# Antibody Fv variants against a DUF6894 domain-containing protein

The target was a DUF6894 domain-containing protein from Alphaproteobacteria: MPRFFFDIDDGLRFTFDDDGQALPDRAAARNMAISVLPPLARDVLPDGDRHAVSVVIRNEEGEAIFRAVLELVAEWLD

The starting Fv, numbered sequentially along its heavy (H:) and light (L:) chains, was: VH: QVQLVQSGAEVKKPGASVKVSCKAFGYTLNNSVVHWVRQAPGQGLEWVGWILFILGVKNYAQKFQGRVTMTRDTSISTAYMELSRLRSDDTAVYYCARADLENYFRYIWGQGTMVTVSS VL: DIQMTQSPSSVSASVGDRVTIACRASESVSYRLNWYQQRPGKAPQLLIYAISNLESGVPSRFSGSGSGTDFTLTINSLQPEDFATYYCQQGGWSLLTFGGGTKLEIK

All structures and binding effects described here came from computational prediction, not laboratory measurement.

## Round 1: H:V33→M and H:K58→N

Modeling suggested that, upon H:V33→M and H:K58→N, the binder lost affinity for the target. H:V33 had made no consistent contact, whereas H:K58 in CDR-H2 had formed a salt bridge with target D19. The variant could not be placed reliably, so losing that charge pair was only a plausible cause. The starting design remained the running best.

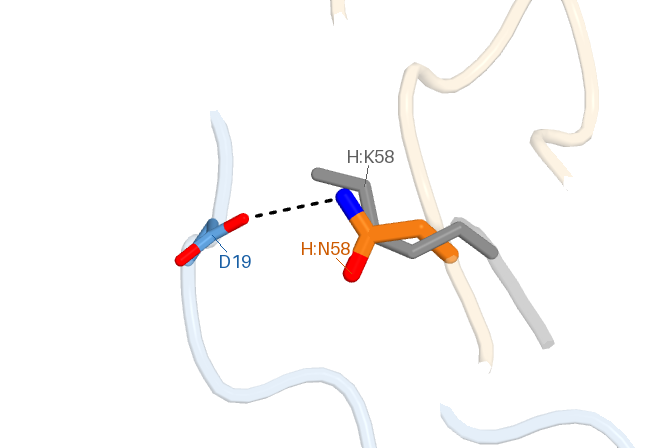
H:K58→N near target D19, with the old side chain gray, the new one orange and target residues blue. These views use one predicted model apiece and draw its polar contacts as dashes; the description keeps to bonds found in a majority of the models.

## Round 2: L:G92→R

Relative to the running best, L:G92→R made the predicted interaction neither clearly stronger nor weaker. The CDR-L3 glycine had only grazed target D43. Arginine lay against target L12 and paired with D47, while L:S94 reached target R13. These added contacts brought no evident benefit, and the change was not kept.

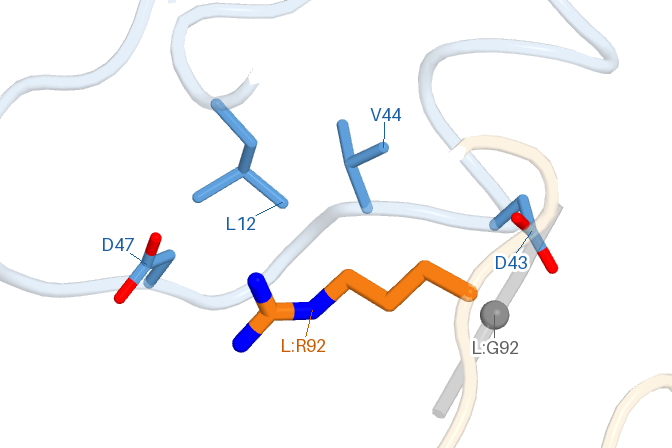
L:G92→R with target L12, D43, V44 and D47.

## Round 3: H:L52→R

Of the running best and the H:L52→R variant, the better predicted binder was the running best. The CDR-H2 leucine had lightly touched target I8; arginine met target L40 and formed a salt bridge with D43. However, L:W93 lost its backbone hydrogen bond to target D43, and L:S94 its hydrogen bond to target D10. The new charge pair apparently came at the expense of CDR-L3.

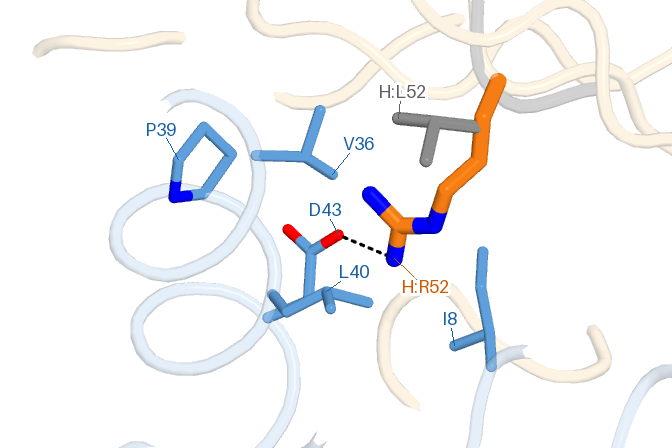
H:L52→R with target I8, L40 and D43.

## Round 4: H:L52→D and H:K58→D

Together, H:L52→D and H:K58→D pushed predicted binding sharply downward, and both were dropped. No dependable pose emerged. Judging from the earlier structure, one aspartate would have sat near hydrophobic target I8, and the other would have turned attraction to target D19 into repulsion. Either could have been costly.

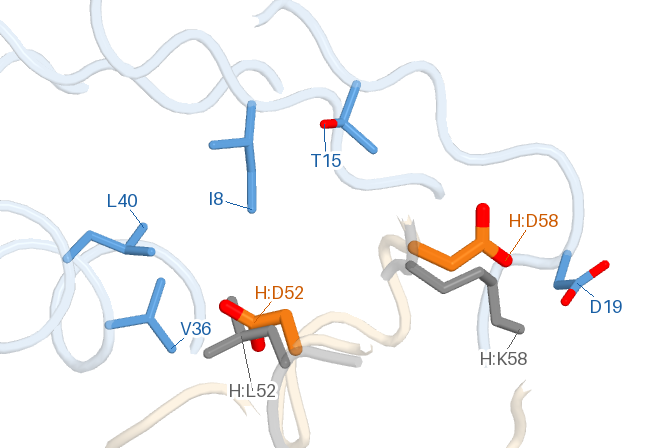
H:L52→D and H:K58→D laid onto the earlier design's pose, with target I8, D19, V36 and L40.

## Round 5: H:V57→F and H:K58→S

The binder was altered by H:V57→F and H:K58→S, and its modeled grip loosened greatly. H:V57 had nestled among target F6, I8, T15 and D17, where a ring may have been too bulky. Serine also removed the charge facing target D19. Without a trustworthy pose, both explanations stayed tentative, and neither change was kept.

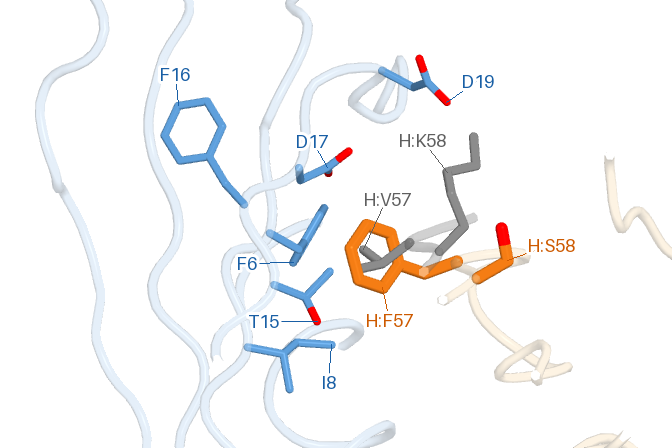
H:V57→F and H:K58→S with target F6, I8, T15, D17 and D19.

## Round 6: H:L52→F and H:L55→F

With H:L52→F and H:L55→F, modeling indicated a large loss of affinity. H:L55 had rested on the hydrophobic patch of target F6, M32 and V36, with a backbone hydrogen bond to target Q21. Both replacements were still hydrophobic, which pointed to size or shape as the problem, although the variant's placement was uncertain. Both leucines stayed.

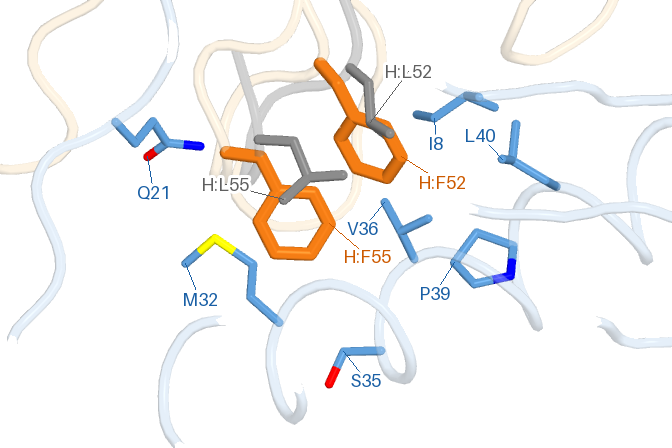
H:L52→F and H:L55→F with target I8, Q21, M32 and V36.

## Round 7: H:N59→I and L:S30→D

Compared with the running best, H:N59→I and L:S30→D made the computed interaction much weaker and were discarded. H:N59 had leaned on target R13 and hydrogen-bonded to T15, a bond isoleucine's side chain could not make. L:S30 had hydrogen-bonded to target D47, which aspartate might repel. No reliable pose was available to check either idea.

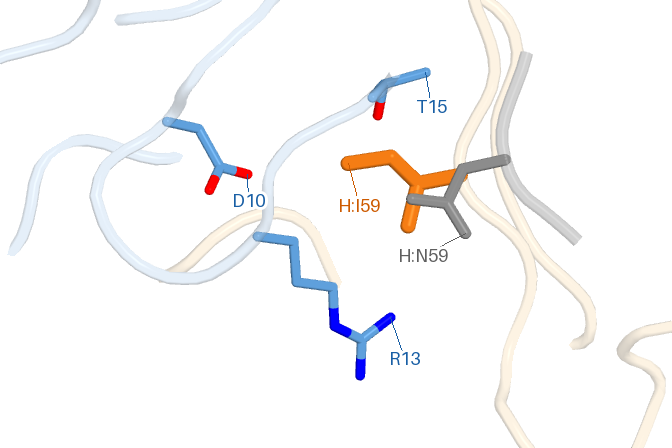
H:N59→I with target D10, R13 and T15.

## Round 8: H:Y104→L and L:R32→M

Between the running best and the variant with H:Y104→L and L:R32→M, the better predicted binder was the variant, so both changes were carried forward. In CDR-H3, tyrosine had contacted target R42 and D43, whereas leucine retained only D43. In CDR-L1, methionine gave up arginine's hydrogen bonds to the backbone of target D43 and L45 and merely brushed D43. L:S94 gained a backbone hydrogen bond to target R13. These mostly reduced contacts did not explain the gain, and neither change could be credited alone.

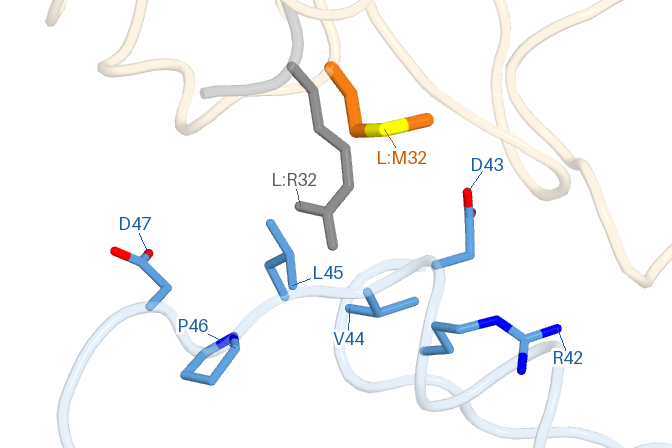
L:R32→M beside the target stretch from R42 to D47.

## Round 9: H:N59→W and L:Y31→F

The pairing of H:N59→W with L:Y31→F moved predicted binding downward and was not adopted. Tryptophan lay against target R13 and T15 but lacked asparagine's hydrogen bonds to both. L:Y31 had skimmed target R42 and D43, whereas phenylalanine settled on P46; L:L95 also closed against target R13. The added packing may not have repaid the lost polar bonds.

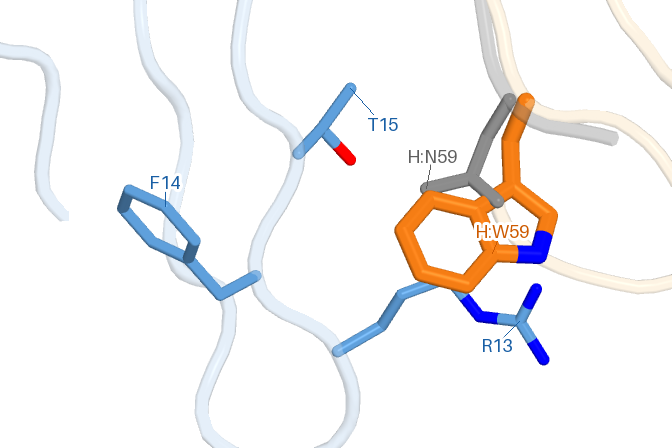
H:N59→W with target R13, F14 and T15.

## Round 10: L:L95→E

The binder received L:L95→E, which loosened its predicted grip. Leucine had scarcely reached target R13. Glutamate formed a salt bridge with it, but neighboring L:S94 lost its backbone hydrogen bond to the same residue. As in round 3, a new charge pair seemed to cost more in CDR-L3 bonding than it returned, and leucine was retained.

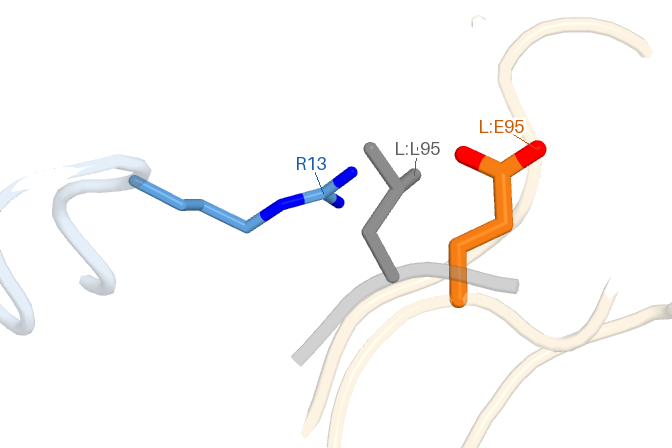
L:L95→E with target R13.

## Round 11: H:K58→D and L:S30→L

Modeling suggested that, after H:K58→D and L:S30→L, affinity fell steeply, so the running best stood. By this stage L:S30 had no persistent target contact, while H:K58 still paired with target D19. The charge reversal was therefore the likelier cause, though it was not tested alone and the variant had no convincing pose.

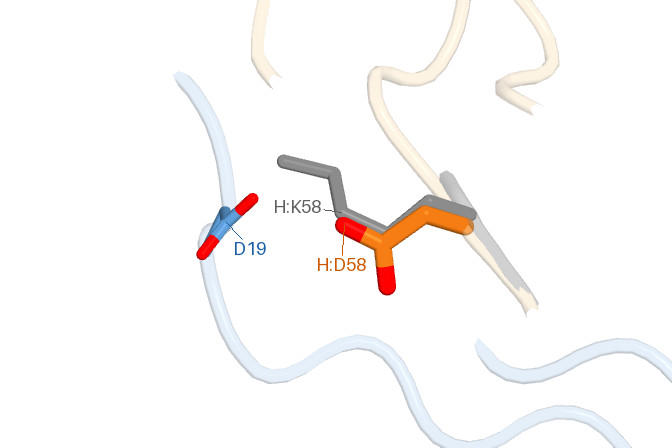
H:K58→D with target D19.

## Round 12: H:V57→Y

Relative to the running best, H:V57→Y made the predicted interaction far weaker, and valine stayed. It had fitted against target F6, T15 and D17, whereas the tyrosine variant could not be positioned with confidence. This single change supported the reading from round 5 that the site had too little room for an aromatic ring.

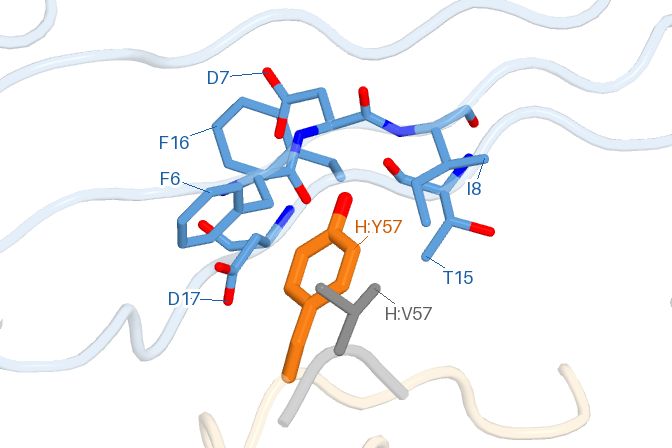
H:V57→Y laid onto the earlier design's pose, with target F6, I8, T15 and D17.

## Round 13: H:N59→D and L:G92→S

Of the running best and the variant with H:N59→D and L:G92→S, the variant was predicted to bind better and became the new running best. Aspartate kept the hydrogen bond to target T15, packed against it, and replaced the hydrogen bond to target R13 with a salt bridge. Serine lightly touched target D10, L12, D43 and V44, where glycine had grazed only D43. L:W93 gained a hydrogen bond to target D10, while framework H:R72 lost one to target Q21. Adding a complementary charge while keeping asparagine's shape plausibly helped, but serine's share could not be separated.

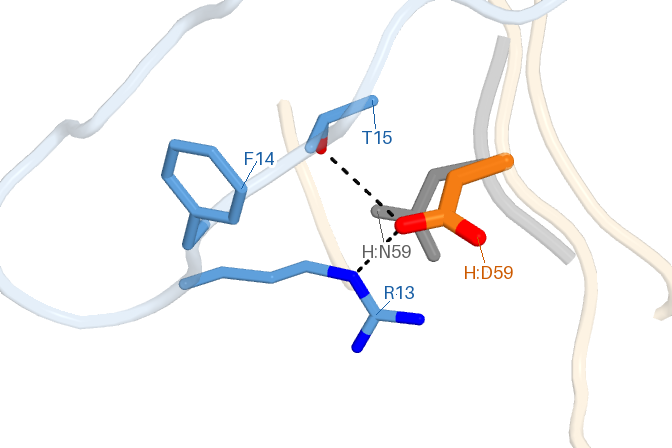
H:N59→D with target R13, F14 and T15.

## Round 14: L:M32→K

On its own, L:M32→K pushed predicted binding upward and was carried forward. Methionine had hardly engaged target D43, whereas lysine hydrogen-bonded to its backbone, as the original arginine had. Restoring a donor, with a positive charge beside an acidic stretch, probably accounted for the gain. It also suggested that round 8 might have succeeded despite the methionine.

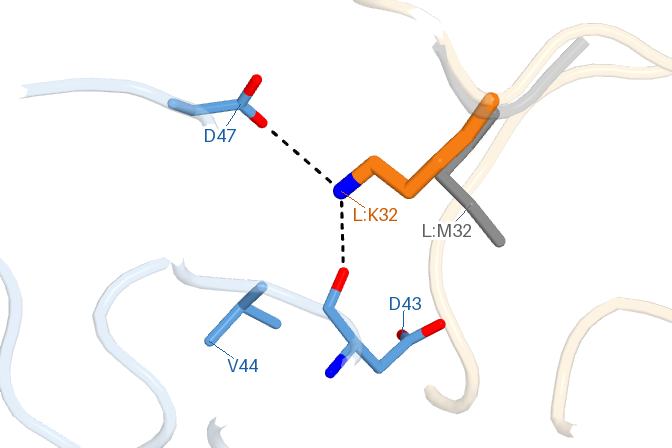
L:M32→K with target D43, V44 and D47.

## Round 15: H:E102→Q and L:W93→R

The binder was modified by H:E102→Q and L:W93→R, and its computed grip became far looser. Tryptophan had contacted target I8, D10, L40 and D43, with hydrogen bonds to D10 and D43; arginine rested only on L12. Glutamine lost H:E102's backbone hydrogen bond to target R42.

The pose also shifted. H:W50, H:V57 and H:L101 left target T15, F6 and P39, respectively, while H:V33 and H:H35 met target D43 and H:L52 met target V36. Removal of an aromatic anchor seemed the likeliest cause, though it was not isolated. Both changes were rejected.

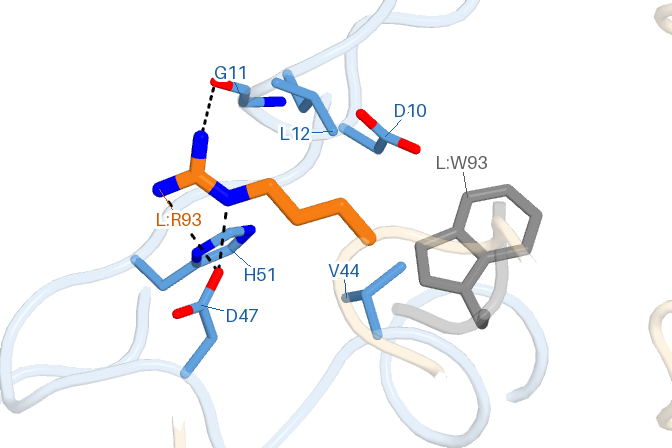
L:W93→R with the old binder laid onto the new pose, near target D10, L12, V44 and D47.

## Round 16: H:L104→I and L:S92→E

Upon H:L104→I and L:S92→E, modeled affinity dropped greatly, and neither change was kept. Isoleucine contacted target D43 as leucine had. Glutamate, replacing serine's light contacts, pressed on target V44 but brought its negative charge close to D10 and D47. H:D59 also lost its hydrogen bond and packing with target T15. Repulsion was a reasonable explanation, since glycine, serine and arginine had all been tolerated at L:92.

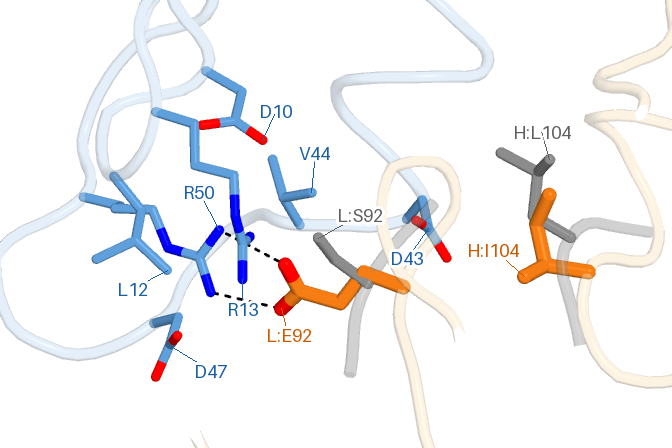
L:S92→E and H:L104→I with target D10, D43, V44 and D47.

## The final design: H:N59→D, H:Y104→L, L:R32→K and L:G92→S

The overall best came from round 14 and was predicted to bind far better than the start, with a confidently modeled interface: VH: QVQLVQSGAEVKKPGASVKVSCKAFGYTLNNSVVHWVRQAPGQGLEWVGWILFILGVKDYAQKFQGRVTMTRDTSISTAYMELSRLRSDDTAVYYCARADLENLFRYIWGQGTMVTVSS VL: DIQMTQSPSSVSASVGDRVTIACRASESVSYKLNWYQQRPGKAPQLLIYAISNLESGVPSRFSGSGSGTDFTLTINSLQPEDFATYYCQQGSWSLLTFGGGTKLEIK

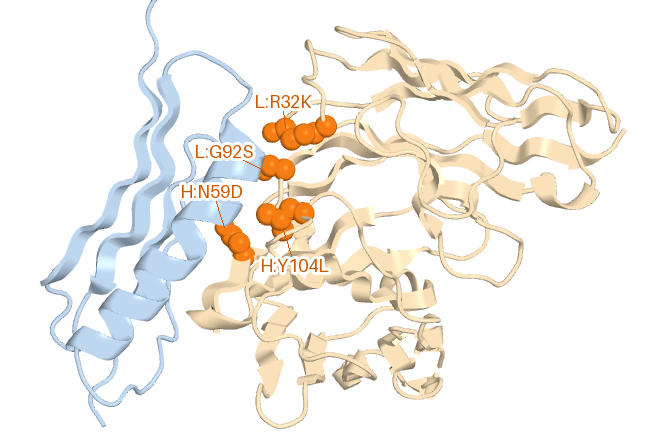
The final complex, with the target pale blue, the binder pale orange and side chains differing from the start as orange spheres.

## What the predictions favored

CDR-H2 and CDR-L3 carried much of the modeled interface. The predictions favored aliphatic side chains on the target's hydrophobic surface: leucine at H:55 against F6, M32 and V36, and compact valine at H:57 against F6 and I8. They favored a large aromatic at L:93, where tryptophan combined packing on target I8 and L40 with hydrogen bonds to D10 and D43.

Around these, the preferred polar partners were H:K58 for target D19, H:D59 for target R13 and T15, L:S94 for target D10, and L:K32 for the backbone of target D43. In CDR-H3, H:L101, H:E102 and H:L104 lined the helical target residues P39, R42 and D43.

The predictions disfavored aromatic rings at H:57 and new salt bridges that cost CDR-L3 its hydrogen bonds. On the less direct evidence of paired changes, they also argued against removing the charge at H:58, putting hydrophobic residues at H:59, enlarging H:52 and H:55 together, replacing L:W93, or placing an acid at L:92 near target D10 and D47.